# Fitting a minibinder to a bacterial PC4-domain protein

The starting design was a 73-residue minibinder that laid two helices against its target, a bacterial protein containing a transcriptional coactivator p15 (PC4) C-terminal domain.

Target sequence: MAETVDEITISFEEEGLLVREELDKVILSRGAWTTILFKYREMDRARVDYGPVAFSVRRYKKTGGEYKQQSKFNISNVEQGRKIAEALLDWAKDMPETEPKPAKPAAKKPAAKKAK

Starting binder: MSVEERRERIMRNPRMRRRYNFFKRLLEHFYPGVSRREKTRFIVDLIEQNPGLGDEEILKLFVREARRAFGNQ

Folding the sequences together gives this model.
């Protein structure tokens, strides 16, 4: 079990084989709840090869000094990844960056997507 | 024929090239302290000495032989 965010990996080994290989990770948020975007690939056991690159967003909570995975969402291929990224960038283009705030609302509602 | 010439011959065959690249990645991961020269020689020998093995068979052989060659020293 990982005790630090840097130790968190989705790489999985089985008897001298790297069944899943983490290729990269991006930490989306840190803290008691840690969210990480992973780039990875999985071994194709039917061939001496790896399958296509995929992505996964995983959430962790630190409990008892160790990070435990709470949830995941797999993005099956580059095409789906591209569609998600483009949609998020489009929606976010006019929105302010979110900050943690005390109970007093700074805005009455989230920023709306604006017209050009 | 030098190891490098043997490697180049392997790389011209798509199936052997896939095997070579796959085994190279595994050696890099599990045996990072082994030199590039030793890794290359090991993979080239393994592939050339077992041309008739199917993918599952050569994978099992790789795991066993790599452990023998580079395991706890």

Binder helix 2 made most of the contacts. Its Phe22 sat on the target's Met43, Val48, Asp49 and Tyr50, while its Phe30 reached a strand and loop at target Glu13, Gly16 and Leu17. Binder helix 4 ran alongside, from the target's short Arg45–Arg47 helix to its Leu17.

All structures and binding effects here were computed, and none was tested in the lab. Each trial applied one or two swaps to the reference, meaning the best design so far, which at first was the starting design.

## Around the rim of the site

Trial 1 was R18L/E56F. Binder Arg18 lay against target Asp49, near the like-charged Arg47, and binder Glu56 grazed target Arg45. Relative to the reference, predicted affinity was sharply lowered, and the pair was dropped. The variant had no reliable bound position from which to read new contacts. Two hydrophobic side chains may have been a poor match for this charged edge.

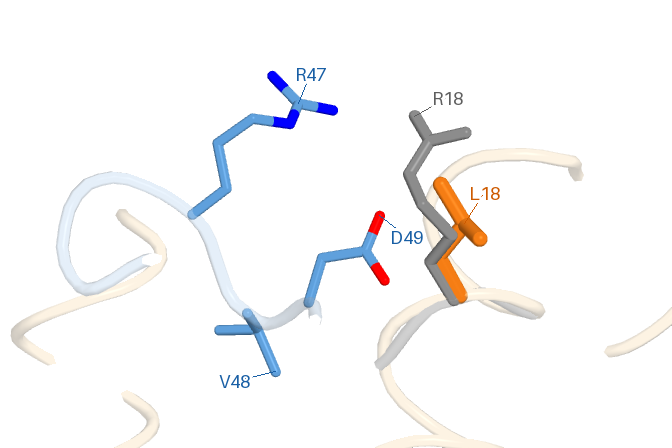
R18L, overlaid on the reference pose near target Arg47, Val48 and Asp49, with the old side chain in gray, the new one in orange and target residues in blue. Throughout, dashed lines are the polar contacts of just the one model drawn; the text counts only contacts that most of the models share.

Trial 2 was I58L/V63R. Binder Ile58 only brushed target Val48, while binder Val63 rested on target Leu17. Following these swaps, the binder was predicted to bind about as strongly as before, so the reference stayed. Leu58 made no lasting contact. Arg63 kept to Leu17 and hydrogen-bonded to the backbone of target Glu15, which also formed a salt bridge with binder Arg67. Binder Leu59 lost target Met43, however, so gains and losses may have cancelled.

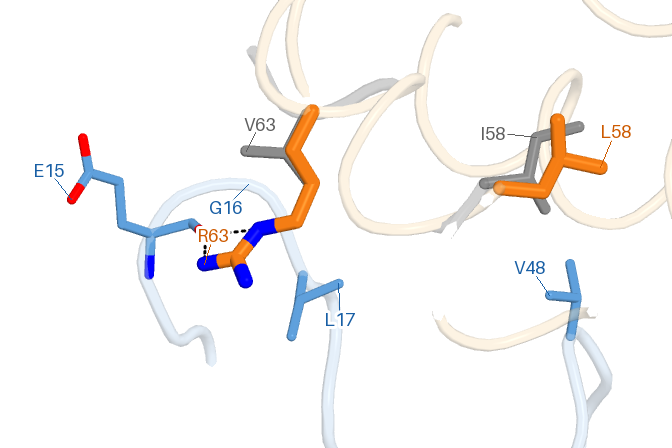
V63R and I58L with target Glu15, Gly16, Leu17 and Val48.

Trial 3 was R25K/R67V. Binder Arg25 formed a salt bridge with target Glu21, close to target Arg41, and binder Arg67 skimmed target Glu15 and Gly16. With these swaps, the modeled complex seemed much more loosely bound, and neither was kept. Its geometry was uncertain. Lysine retains the positive charge but may have lacked arginine's reach, though the valine could also have been responsible.

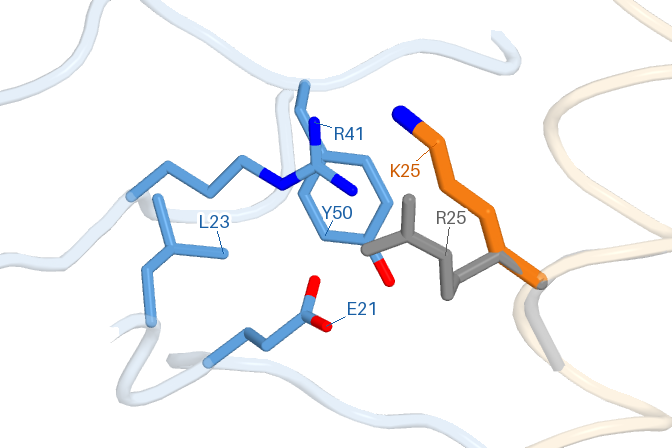
R25K, overlaid on the reference pose, with target Glu21, Leu23, Arg41 and Tyr50.

Trial 4 was R19V/F30Y. Binder Arg19 leaned on target Val48, and binder Phe30 covered target Glu13, Gly16 and Leu17. The change hurt predicted binding and was discarded. No dependable pose emerged to show whether the shorter valine or tyrosine's added hydroxyl mattered more.

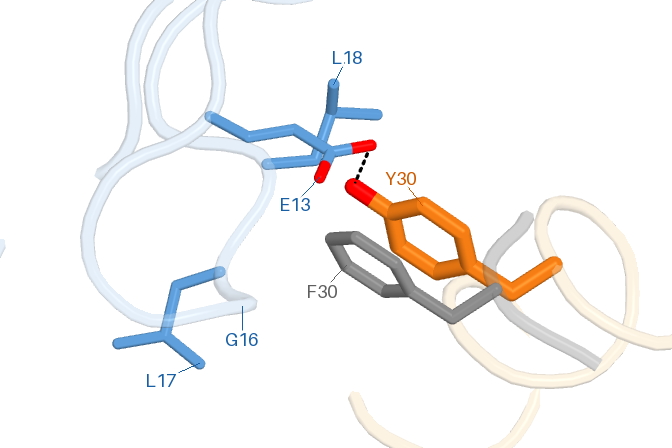
F30Y beside target Glu13, Gly16, Leu17 and Leu18.

## The target's Leu17, Met43 and Val48 patch

Trial 5 made the single swap L59I, where the binder's leucine touched target Leu17 and Met43. The prediction flagged it as looser than the reference, so leucine stayed. The new contacts could not be established. Isoleucine is the same size but branches nearer the backbone, which may have fitted poorly among these neighbors.

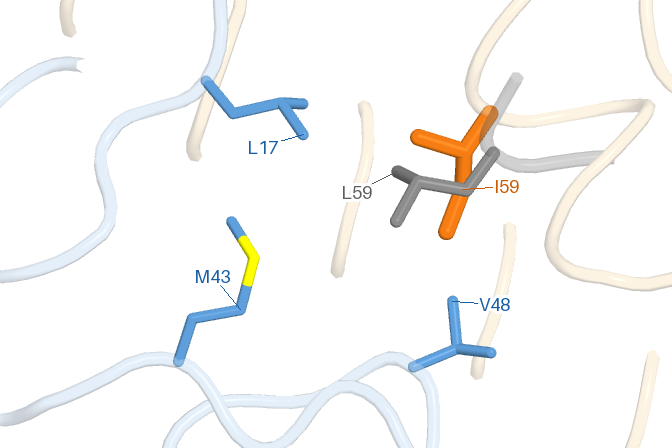
L59I with target Leu17, Met43 and Val48.

Trial 6 was F22N/D55E. Binder Phe22 spanned target Met43, Val48, Asp49 and Tyr50, and binder Asp55 lay against target Arg47 and Val48. For the binder carrying both swaps, computed association was strongly disfavored, and the reference held. The variant found no convincing placement. Replacing a broad ring with a small polar amide plausibly left the patch uncovered, though this trial could not separate the swaps.

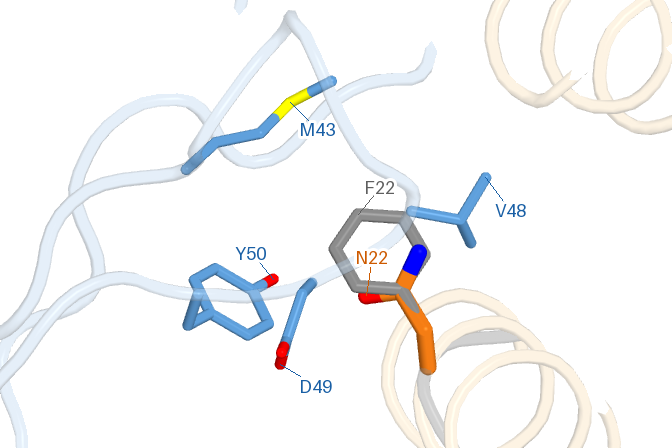
F22N, overlaid on the reference pose, with target Met43, Val48, Asp49 and Tyr50.

Trial 7, F22L/I58M, changed the same ring along with binder Ile58, at the fringe of target Val48. Predicted affinity was lowered, and the pair was set aside. The bound arrangement was unclear, but both new side chains were hydrophobic, suggesting that shape mattered as well as greasiness.

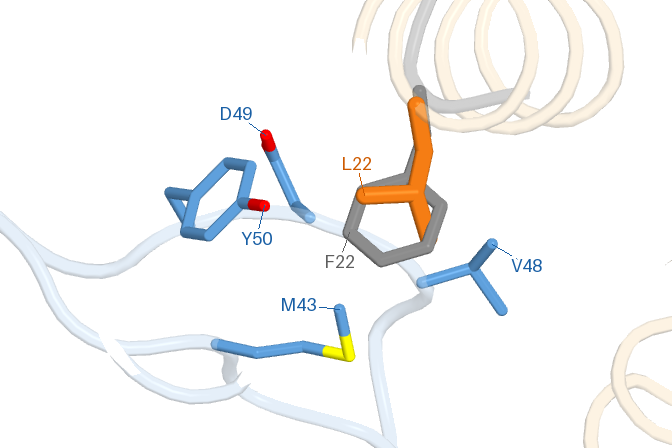
F22L with target Met43, Val48, Asp49 and Tyr50.

Trial 8 tested I58F alone, replacing the isoleucine that just reached target Val48. Following the swap, the binder was expected to bind more weakly, and Ile58 remained. There was no trustworthy pose to explain why. A bulky ring might have crowded the binder's own helices.

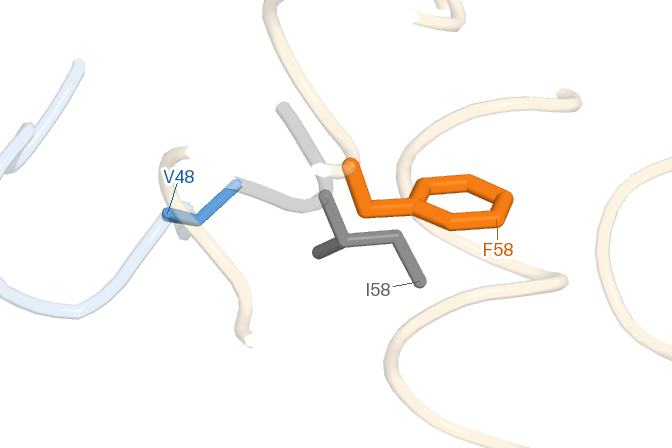
I58F beside target Val48.

Trial 9 was L26Q/L59I. Binder Leu26 rested on target Leu18, and binder Leu59 on target Leu17 and Met43. With these swaps, the modeled complex seemed far more tightly bound, and it became the reference.

Gln26 touched target Leu17 and hydrogen-bonded to the target's Tyr50 and Leu18 backbone. Ile59 kept the leucine's partners and added target Val48. Elsewhere, binder Phe62 settled on target Leu17, and binder Val63 on target Gly16. Since L59I alone had fared worse, the glutamine appeared to make the difference, by itself or in cooperation with isoleucine. Its amide can both donate and accept hydrogen bonds, and probably anchored helix 2 to polar groups that leucine could not satisfy.

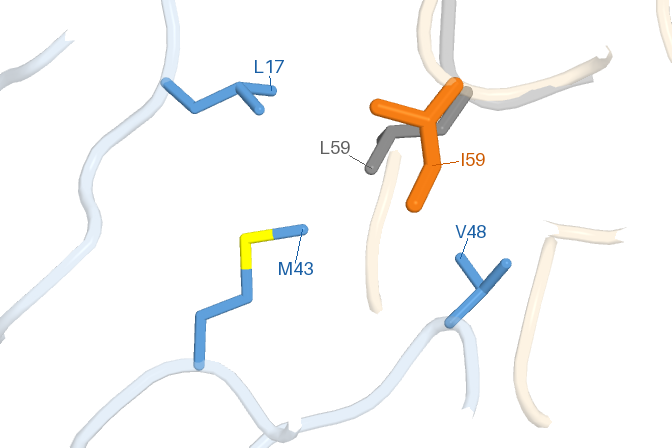
L59I, made together with L26Q, beside target Leu17, Met43 and Val48.

## The target's loop and short helix

Trial 10 was F30H. In the new reference, binder Phe30 covered target Glu13, Gly16, Leu17 and Leu18. The swap badly hurt predicted binding and was not kept. His30 hydrogen-bonded to the Gly16 backbone and still touched Leu17, but gave up Glu13 and Leu18, while binder Val63 lost Gly16. The new bond apparently could not repay the lost packing.

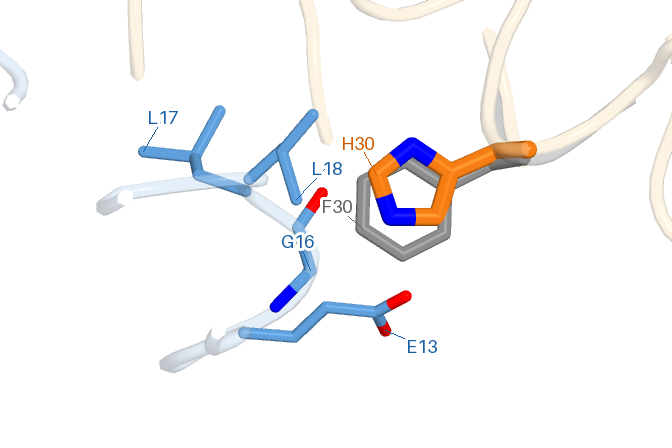
F30H with target Glu13, Gly16, Leu17 and Leu18.

Trial 11 was D55E, at the binder aspartate lying against target Arg47 and Val48. The prediction flagged it as tighter, and it became the reference. Glu55 rested on target Ala46 and Val48, while target Arg45 gained a salt bridge with binder Glu56 and packing from binder Ile59. The charge was unchanged, so the benefit likely came from how helix 4 sat against the target's short helix.

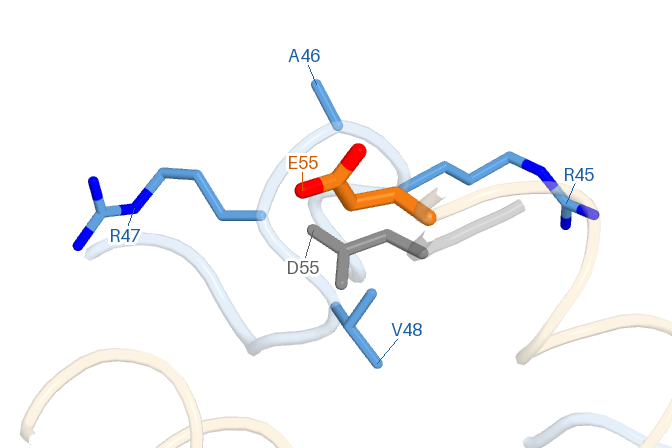
D55E with target Arg45, Ala46, Arg47 and Val48.

Trial 12 was F23I/H29R. Binder Phe23 touched target Val48, while binder His29 hydrogen-bonded to target Glu13 and lay on target Leu18. For this variant, computed association was heavily disfavored, leaving the reference in place. Its position on the target was unresolved. The long arginine may have failed to reproduce histidine's bond, or losing the Phe23 ring may have disturbed the packing.

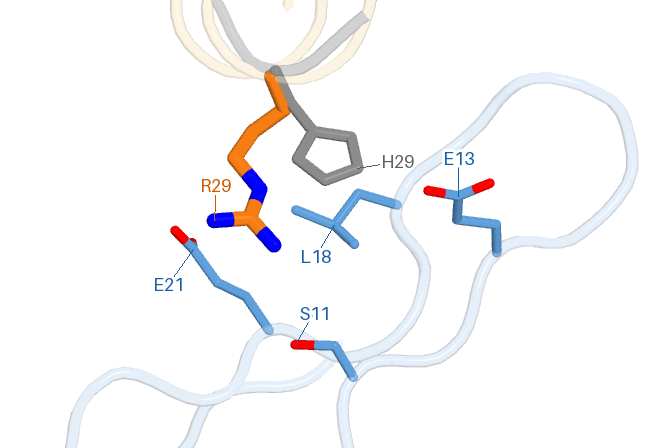
H29R, overlaid on the reference pose, with target Ser11, Glu13, Leu18 and Glu21.

Trial 13 was M16L/E55A. Binder Met16 had no regular contact with the target, and binder Glu55 lay on target Ala46 and Val48. Relative to the reference, predicted affinity was raised, and both swaps were carried forward. Leu16 likewise stayed off the target, and Ala55 touched only Ala46, so the contacts did not explain the gain. Alanine favors helices and puts no charge in the interface, but leucine could equally have helped the binder's fold.

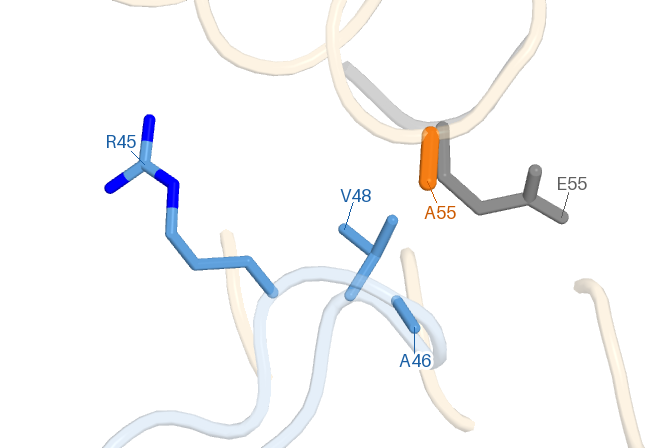
E55A with target Arg45, Ala46 and Val48.

## Around target Asp49 and Tyr50

Trial 14 was R18K/F62L. Binder Arg18 lay on target Asp49 near Arg47, and binder Phe62 on target Leu17. Following these swaps, the binder was predicted to bind more weakly, and both were dropped. Lys18 reproduced arginine's contacts, but Leu62 scarcely reached Leu17, and binder Phe22 lost a contact it had acquired with that same residue. Thinner coverage of Leu17 was a plausible cause, although neither swap was tested alone.

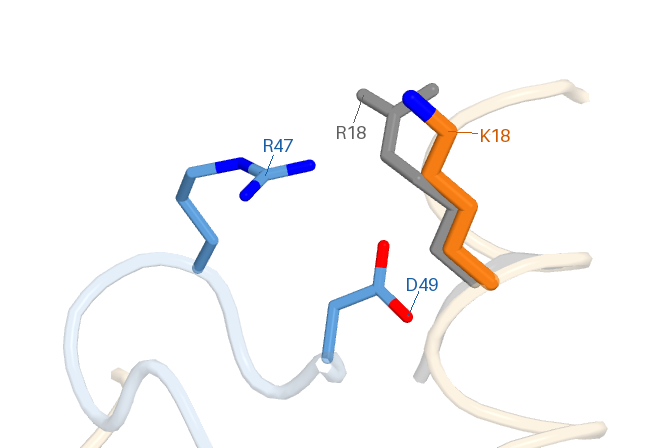
R18K beside target Arg47 and Asp49.

Trial 15 was R19K/F22S. Binder Arg19 touched target Val48, and binder Phe22 spread across target Leu17, Met43, Val48, Asp49 and Tyr50. With these swaps, the modeled complex seemed far more loosely bound, and the reference stood. Lys19 kept its hold on Val48. Ser22 hydrogen-bonded to the backbone of Val48 and Asp49 but packed only against Val48. Even a new salt bridge from binder Arg18 to target Asp49 seemed unable to offset the missing ring.

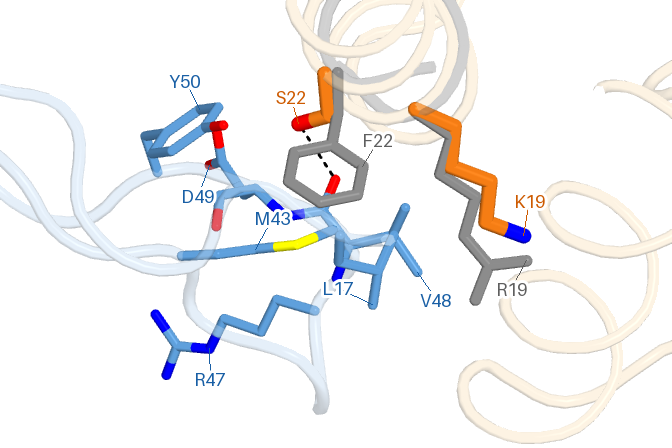
F22S and R19K with target Leu17, Met43, Arg47, Val48, Asp49 and Tyr50.

Trial 16 was F22W/F30S, changing both the binder's central ring and the one over target Glu13, Gly16, Leu17 and Leu18. The change hurt predicted binding and was not adopted. Trp22 retained all of phenylalanine's partners, whereas Ser30 made only a hydrogen bond to the Gly16 backbone. The binder's Ile59 also lost Leu17, and its Val63 lost Gly16. This resembled F30H and pointed toward position 30, without clearing tryptophan.

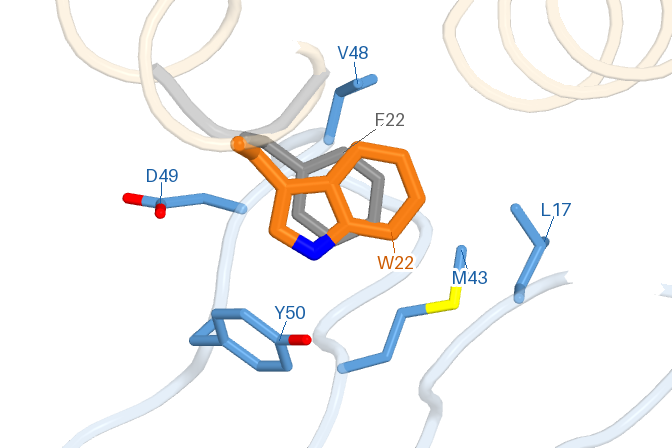
F22W with target Leu17, Met43, Val48, Asp49 and Tyr50.

## The whole interface

The best design came from trial 13. It differed from the start by M16L/L26Q/D55A/L59I and was predicted to bind far better, with a confidently modeled interface.

Final binder: MSVEERRERIMRNPRLRRRYNFFKRQLEHFYPGVSRREKTRFIVDLIEQNPGLGAEEIIKLFVREARRAFGNQ

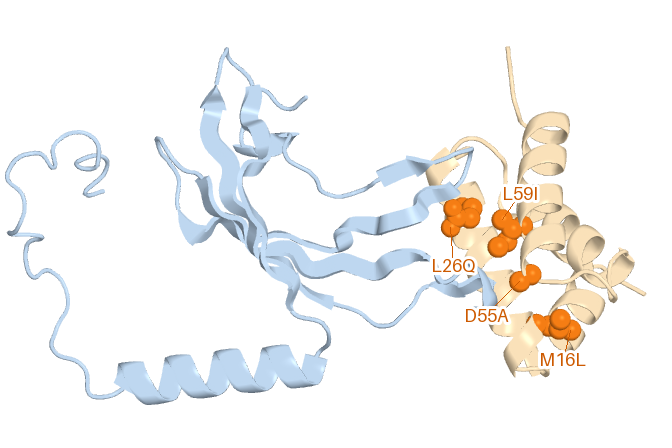
The final complex, with the target in pale blue, the binder in pale orange and side chains that differ from the start as orange spheres.

The predictions favored a binder with two phenylalanines on helix 2: Phe22 over the target's Met43, Val48 and Tyr50 surface, and Phe30 over its Gly16 loop and adjoining strands. Between them, they favored Gln26, hydrogen-bonded to the target's Tyr50 and Leu18 backbone. Binder Arg25 and His29 paired with target Glu21 and Glu13, and binder Arg18, Arg19 and Phe23 lined target Val48 and Asp49. These looked worth keeping, though each was changed only alongside another swap.

On helix 4, the favored design covered target Leu17 with the hydrophobic Ile59, Phe62 and Val63, set a small Ala55 against target Ala46, and paired Glu56 with target Arg45.

The predictions argued against phenylalanine at binder position 58 and against making its charged positions 18 and 56 both hydrophobic. Most consistently, they disfavored variants with smaller, polar side chains at binder positions 22 or 30. On this target, new hydrogen bonds appeared to pay only when the surrounding packing survived.